A histidine lies at the heart of this binding site, offering a ring that can both rest against hydrophobic side chains and form hydrogen bonds. It belongs to a TfoX/Sxy family DNA transformation protein from Microbacteriaceae, shown here as a sequence that may be a single domain.

The target: MTCALAEVVNIGPRLAAGLRGIGIDDLEELRREGAMPVWERLRRVDSFDCVHSLLALEGAIQGVRWHLLPVERRTELADFARRRNS

The starting design, a 94-residue minibinder: MSIEEKAEEIADEELERFIGDRRERGLSKEEKVEVAYEIMDFHNDDLNGVVSGDEDLERVLVEGDEFLESLSVSEFVEIMRRLLRRIVRKRLAQ

Co-folded model of the target and the binder:
């Protein structure tokens, strides 16, 4: 069952538009690709290179608000983003 | 009035509104966490690009409750005000 991006936790209108702009049209596609690969594509689109964007995507995939992700997972994602932005 | 000055005024007003009567009660460890996440939930779609380059704000995202609880009230207020100022400035610049 597909869910419209704008109805997904952590995903507001701006992030949904960014995802559609790289060809991700629903939650199942986002889950299939994964947060890290999708984020890498997004960072070439306006202002989606922030750690928050990556956390939002992972939380959306897991169905939880991003700040409820385990601290270990948030740390892992932040380290990933910093390595790509350095 | 510059965008920066307007953003400061709006951020101060929003911060006071989010903190509410918790300030009179002392803004406990739990209340700081509540206020921080209320702010970030309200502005969720605008957080992108606002946190980058600020060590304190990045620690809020990554360490979460533990970092927020460790802050003095004055440190907490300063960090949340800075977050809100950046969000509001971004919104005004659009």
């Amino acid at each position: 069952m597909t869910c419209a991006l704008a109805e997904v936790v952590n995903i507001g209108p701006r992030l949904a538009a960014g995802l559609r702009g790289i060809g991700i049209d629903d939650l199942e596609e986002l889950r299939r690709e994964g947060a890290m690969p999708v984020w890498e594509r997004l960072r070439r689109v306006d202002s989606f290179d922030c750690v928050h964007s990556l956390l939002a995507l992972e939380g959306a995939i897991q169905g939880v608000r991003w700040h409820l992700l385990p601290v270990e997972r948030r740390t892992e994602l932040a380290d990933f983003a910093r390595r790509r932005n350095s | 009035m510059s965008i920066e000055e307007k953003a400061e005024e709006i951020a101060d007003e929003e911060l006071e509104r989010f903190i509410g009567d918790r300030r009179e009660r002392g803004l406990s460890k739990e209340e700081k966490v509540e206020v921080a996440y209320e702010i970030m939930d309200f502005h969720n779609d605008d957080l992108n690009g606002v946190v980058s380059g600020d060590e304190d704000l990045e620690r809020v995202l990554v360490e979460g409750d533990e970092f927020l609880e460790s802050l003095s009230v004055s440190e907490f207020v300063e960090i949340m005000r800075r977050l809100l100022r950046r969000i509001v400035r971004k919104r005004l610049a659009q």

All structures and binding changes described here are computed, and none is measured in the laboratory.

That histidine is the target's H52. In the starting model, the binder's L47 and L61 lie against it and the binder's N44 hydrogen-bonds to it. To one side, the binder's D45 meets the target's G12 to L15. To the other, the binder's third helix reaches the target's R65, W66 and H67. Each trial mutates the best design so far, called the baseline, and is compared with it.

## Trial 1: N48F and L61Y

The predicted effect of N48F and L61Y on binding is positive. The binder's loop residue N48 hydrogen-bonds to the target's S53 and S47 backbone and touches the target's F48. Phenylalanine gives up those bonds but fills a broader pocket, lined by the target's R14, L15, S47, F48, C50, H52 and S53.

In the binder's fourth helix, Y61 keeps the leucine's contacts with the target's H52, L55, W66 and R74, reaches the target's V51, and adds a hydrogen bond to H52. Both rings plausibly bury more surface, though their contributions cannot be separated. Both enter the baseline.

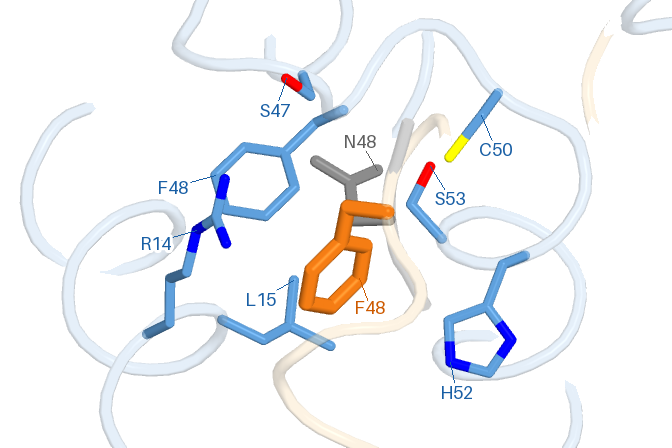
N48F beside the target's R14, L15, F48, H52 and S53, with the old side chain gray, the new one orange and target residues blue. Here and below, any dashes link polar atoms that lie close in one sampled model; some don't hold up in repeat predictions, and the text doesn't count them.

## Trial 2: G49N

Introducing G49N decreases the binder's predicted affinity. The loop glycine only grazes the target's S47 and C50, whereas asparagine lies against C50 and hydrogen-bonds to the target's D49 and the backbone of its D46 and S47. Meanwhile, the binder's N44 loses its hydrogen bonds to the target's N10 and H52. A gain at one point in a loop may be paid for at another. The baseline keeps glycine.

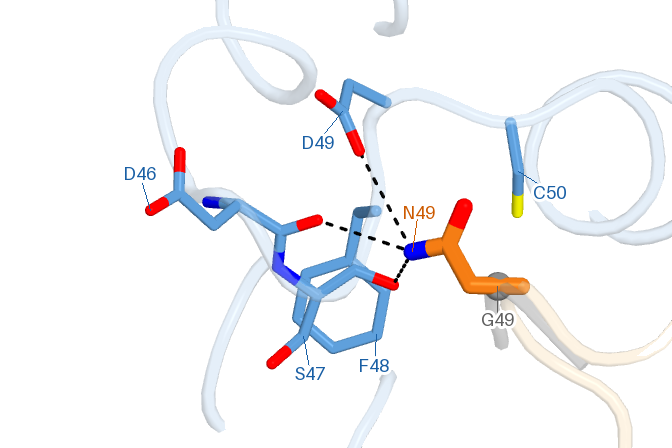
G49N beside the target's D46, S47, D49 and C50.

## Trial 3: V51I

V51I signals a possible loss of affinity in the prediction. The binder's loop position 51 makes only glancing contact with the target's own V51, before and after the extra carbon is added. The contacts do not explain the decline, and valine stays.

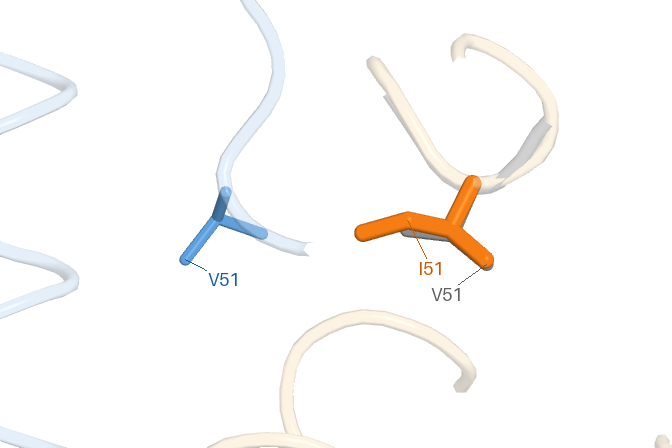
The binder's V51I mutation beside the target's V51.

## Trial 4: F48A and G49A

The variant carrying F48A and G49A appears, in the model, to bind far more weakly than the baseline. It cannot be placed reliably on the target, so its contacts are unknown. Alanine at 48 removes the ring from the pocket between the target's L15, F48 and H52, while alanine at 49 restricts a flexible loop position beside the target's C50. The missing ring is a likely cause, but either mutation could contribute. Neither is kept.

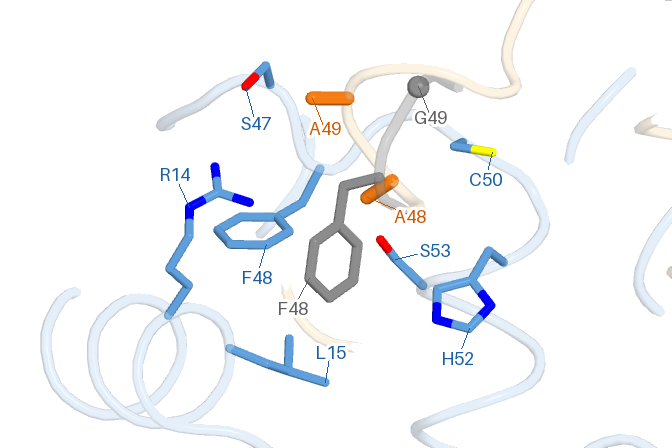
F48A and G49A, with the target's R14, L15, F48, C50 and H52.

## Trial 5: D45A and E63R

The computed effect of D45A and E63R is strongly negative, and again no trustworthy complex emerges. In the baseline, the binder's D45 hydrogen-bonds to the backbone of the target's R14 and L15, at the start of a helix. Such exposed backbone NH groups welcome an oxygen acceptor, which alanine's side chain lacks. E63R also puts a positive charge at a loop position that skirts the target's V71 and positively charged R74. Either could be costly, and both are dropped.

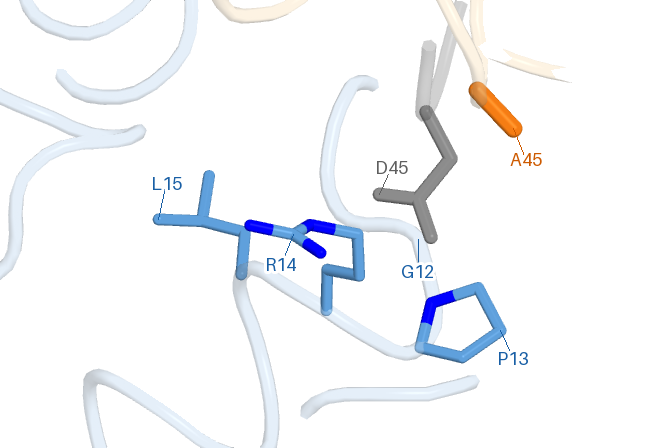
D45A beside the target's G12, P13, R14 and L15.

## Trial 6: Y37F and D45N

Introducing Y37F and D45N leaves predicted affinity about the same. In the binder's third helix, F37 retains the tyrosine's contact with the target's H67 and also meets its W66. N45 keeps a hydrogen bond to the target's R14 backbone but loses the one to L15.

The pair is tolerated, suggesting that neither the hydroxyl at 37 nor the charge at 45 is indispensable. The binder's N44 also loses its bonds to the target's N10 and H52, so that loss alone cannot account for trial 2. The baseline is unchanged.

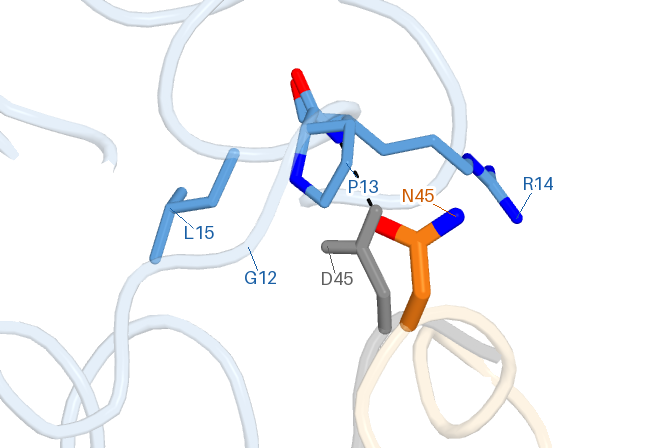
D45N with the target's G12, P13, R14 and L15.

## Trial 7: E63N

E63N points to a possible gain in predicted affinity. The binder's glutamate hardly reaches the target's V71 and R74, while the shorter, neutral asparagine settles against V71. Elsewhere, the binder's D41 gains a hydrogen bond to the target's H67. An uncharged residue may sit more easily beside a hydrophobic valine, although the benefit could also be indirect. N63 joins the baseline.

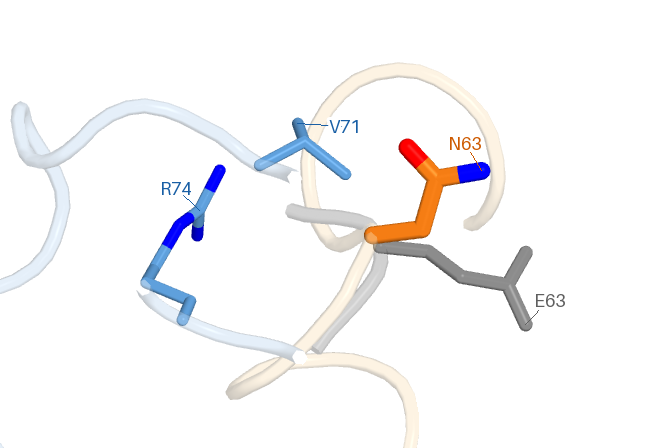
E63N beside the target's V71 and R74.

## Trial 8: G49N with N63 present

With G49N added to this baseline, modelled affinity is much lower. Asparagine again replaces the glycine's faint contacts with hydrogen bonds to the target's D46, S47 and D49, and rests against its C50. However, the binder's neighboring F48 loses touch with the target's R14 and S47, and the binder's N44 loses its backbone bond to the target's H52. In this setting, the new bonds may come at the expense of the loop's fit. The mutation is set aside.

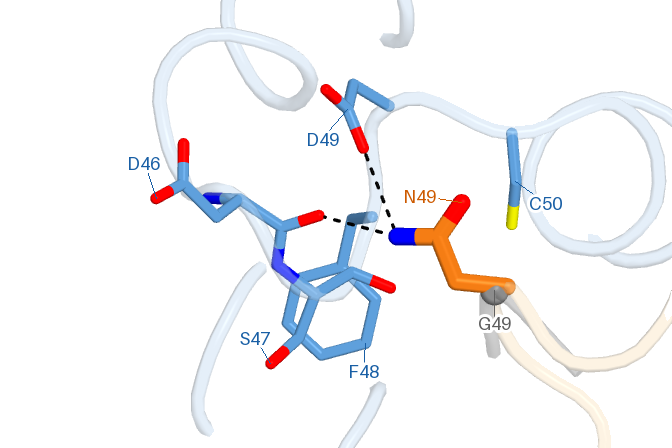
G49N with the target's D46, S47, F48, D49 and C50.

## Trial 9: D45E and L47G

The expected effect of D45E and L47G on binding is strongly negative. The binder's E45 touches only the target's G12, forfeiting the aspartate's bonds to the R14 and L15 backbone. Since the charge is unchanged, the extra length probably misplaces the carboxylate. Glycine at 47 removes most of the leucine's contact with the target's H52 and may loosen the binder's loop. The loss cannot be assigned to either mutation alone, and neither is retained.

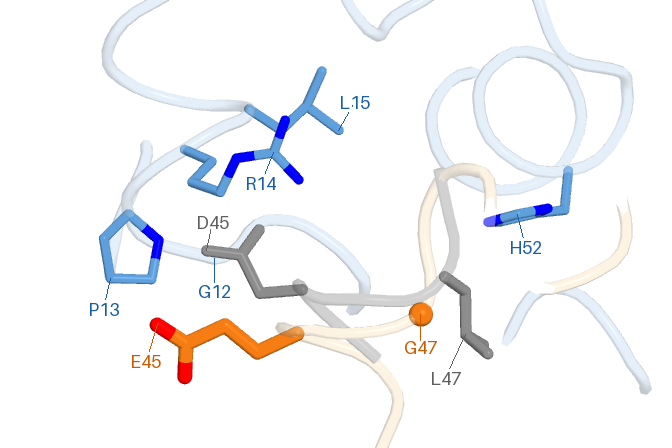
D45E and L47G beside the target's G12, P13, R14, L15 and H52.

## Trial 10: G49N and V60I

Introducing G49N together with V60I increases predicted affinity. Unlike glycine, the binder's N49 hydrogen-bonds to the target's D49 and S47 backbone and lies against C50, this time without a bond to D46. In the fourth helix, V60 only brushes the target's R74, whereas I60 bonds to it through the binder's backbone. The binder's N44 and F48 keep their contacts.

This variant differs from that of trial 8 only by V60I, so isoleucine makes the difference when N49 is present, perhaps by subtly shifting how the binder sits. V60I is not tested with glycine at 49, so the asparagine's own value remains uncertain. Both are carried forward.

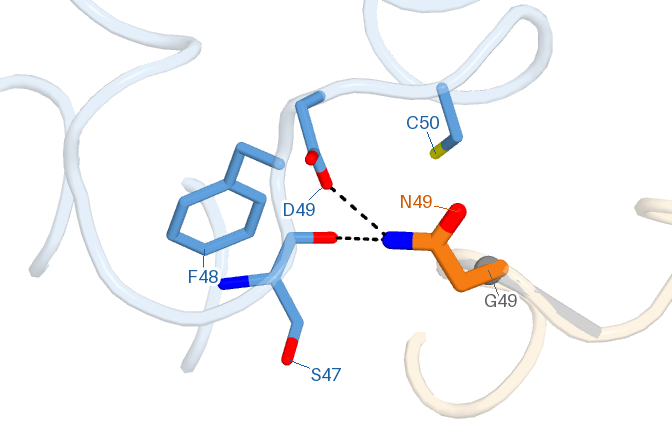
G49N beside the target's S47, F48, D49 and C50.

## Trial 11: I60F

For I60F, the prediction warns of a possible loss of affinity. The binder's backbone bond to the target's R74 survives, and the ring finds no new partner on the target. The contacts leave the result unexplained, though the bulkier residue may fit the binder's own structure less well. Isoleucine stays.

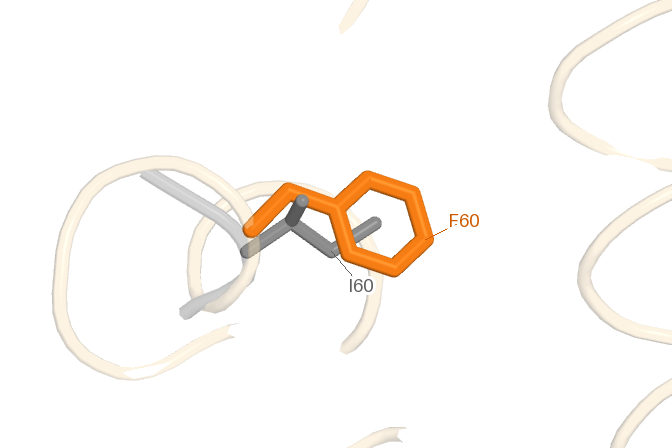
I60F, with no target residue close enough to be drawn.

## Trial 12: N49F and Y61D

The N49F and Y61D variant seems far weaker than the baseline in predicted affinity. The binder's F49 trades the asparagine's hydrogen bonds for contact with the target's R14, S47 and F48. D61 still hydrogen-bonds to the target's H52 and touches its L55, but no longer reaches its V51 or W66. Placing a carboxylate in this largely hydrophobic patch is probably costly, although F49 may share the responsibility. Both are discarded.

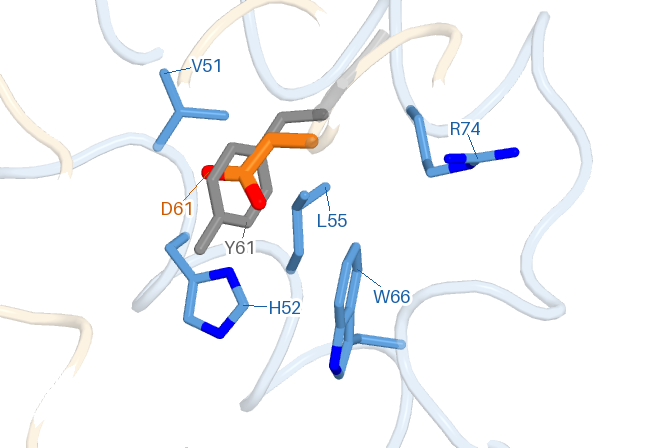
Y61D beside the target's V51, H52, L55, W66 and R74.

## Trial 13: Y37W and F48I

The modelled effect of Y37W and F48I is strongly negative, with no dependable placement of the binder. Tryptophan adds bulk where the binder's Y37 meets the target's H67. Isoleucine keeps position 48 hydrophobic, but its branched shape may not fill the pocket by the target's L15 and H52 as a flat ring does. The trial cannot distinguish these explanations, and the baseline stands.

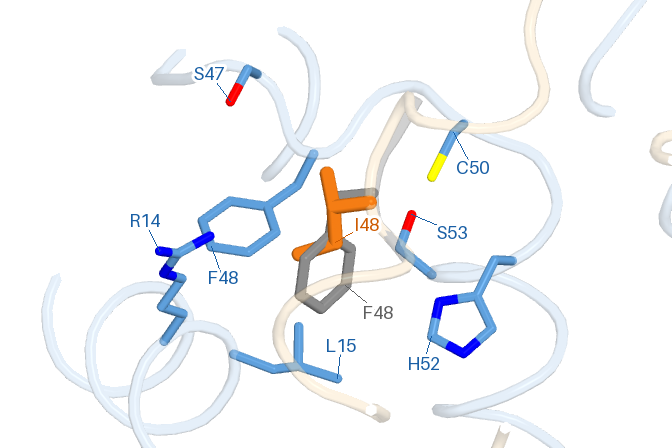
F48I with the target's R14, L15, F48, H52 and S53.

## Trial 14: Y61V

Introducing Y61V sharply decreases computed affinity. The binder keeps its backbone bond to the target's R74, but valine loses the tyrosine's contacts with the target's V51, H52, L55 and W66, including the hydrogen bond to H52. This single mutation isolates position 61 and suggests that hydrophobicity is insufficient without the reach to span the patch. Tyrosine is retained.

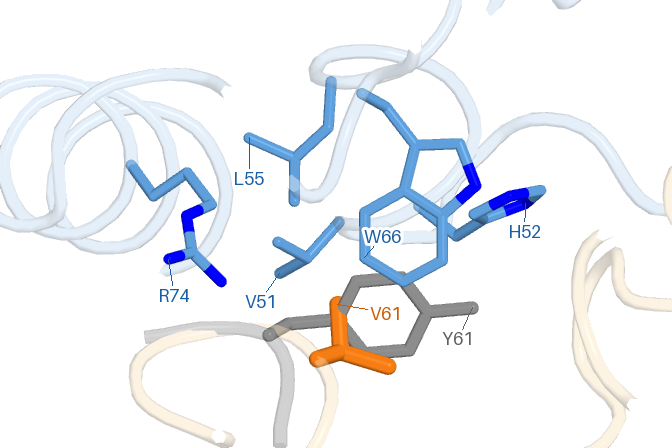
Y61V beside the target's V51, H52, L55, W66 and R74.

## Trial 15: F48D and D56S

F48D with D56S signals a large loss of predicted affinity. The binder's D48 touches the target's F48 and hydrogen-bonds to its S53, much like the original asparagine, but leaves the rest of the pocket vacant. The binder's N49 also loses hold of the target's D49 and C50. Position 56, in the fourth helix, has no lasting target contact as either residue. F48D is therefore the likelier cause, though D56S could affect the helix. Neither is adopted.

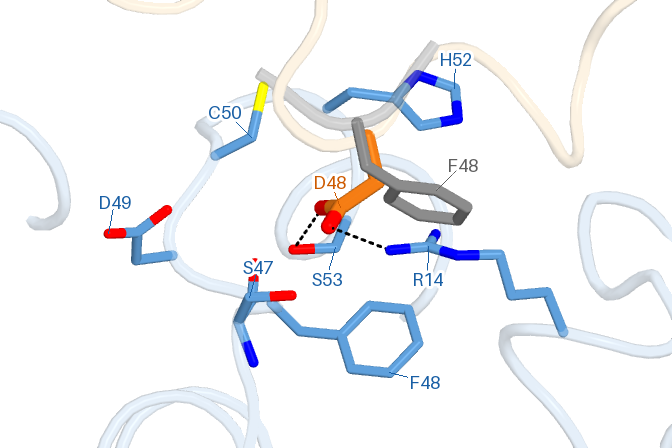
F48D beside the target's R14, S47, F48, H52 and S53.

## Trial 16: N44F and L47R

With N44F and L47R, the binder's affinity appears much lower in the model. F44 still touches the target's N10 but lacks the asparagine's hydrogen bonds to N10 and H52. R47 maintains the leucine's contact with the target's H52 and adds a hydrogen bond. Farther off, the binder's D41 loses its bond to the target's H67, and Y61 slips away from the target's V51. The two larger side chains may crowd the center of the interface, and neither is kept.

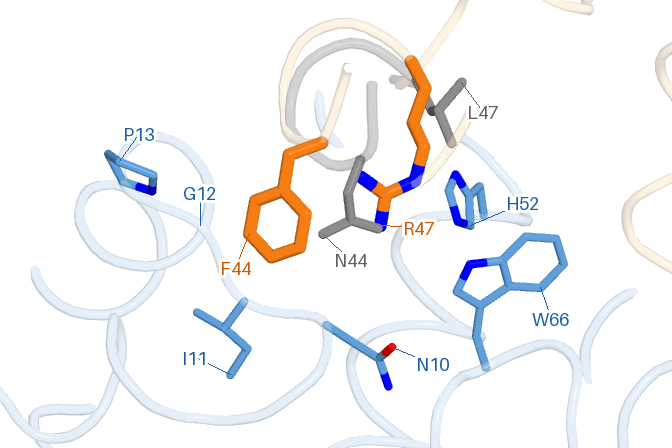
N44F and L47R with the target's N10, G12, H52 and W66.

## What the target asks of a binder

The best design overall is that of trial 10. It carries N48F, G49N, V60I, L61Y and E63N, has a confidently modelled interface, and is predicted to bind far better than the starting design.

Its sequence: MSIEEKAEEIADEELERFIGDRRERGLSKEEKVEVAYEIMDFHNDDLFNVVSGDEDLERIYVNGDEFLESLSVSEFVEIMRRLLRRIVRKRLAQ

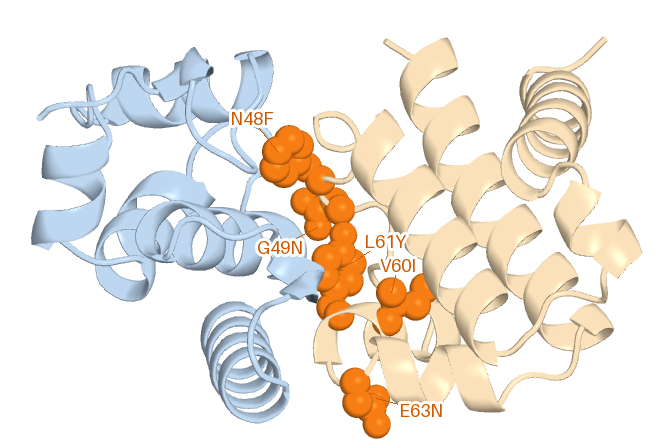
The final complex, with the target pale blue, the binder pale orange and the side chains that differ from the start shown as orange spheres.

The predictions favor an interface carried by aromatic rings that both meet the target's H52. Phenylalanine at binder position 48 fills the pocket toward the target's L15 and F48, and tyrosine at 61 spans the target's V51, L55 and W66. The evidence is most direct for 61, since position 48 only ever changes alongside another.

Around these rings, the models favor a short hydrogen-bond acceptor at binder position 45, aspartate or possibly asparagine, facing the start of the target helix at R14. They also favor keeping the binder's N44 and L47 beside the target's H52, while the binder's Y37, M40 and D41 cover the target's R65 to H67. At the edges, the binder does best with isoleucine at 60 and asparagine at 63, and asparagine at 49 is favored only in company with I60.

The predictions argue against small or acidic replacements for either ring, isoleucine at 48 or 51, and phenylalanine at 60. They also discourage removing or lengthening the acceptor at 45 and rebuilding 44 and 47 with larger residues, though the warnings at 44, 45, 47 and 48 rest on paired mutations. An added hydrogen bond is no guarantee of better predicted binding and must be judged with the fit of the whole interface.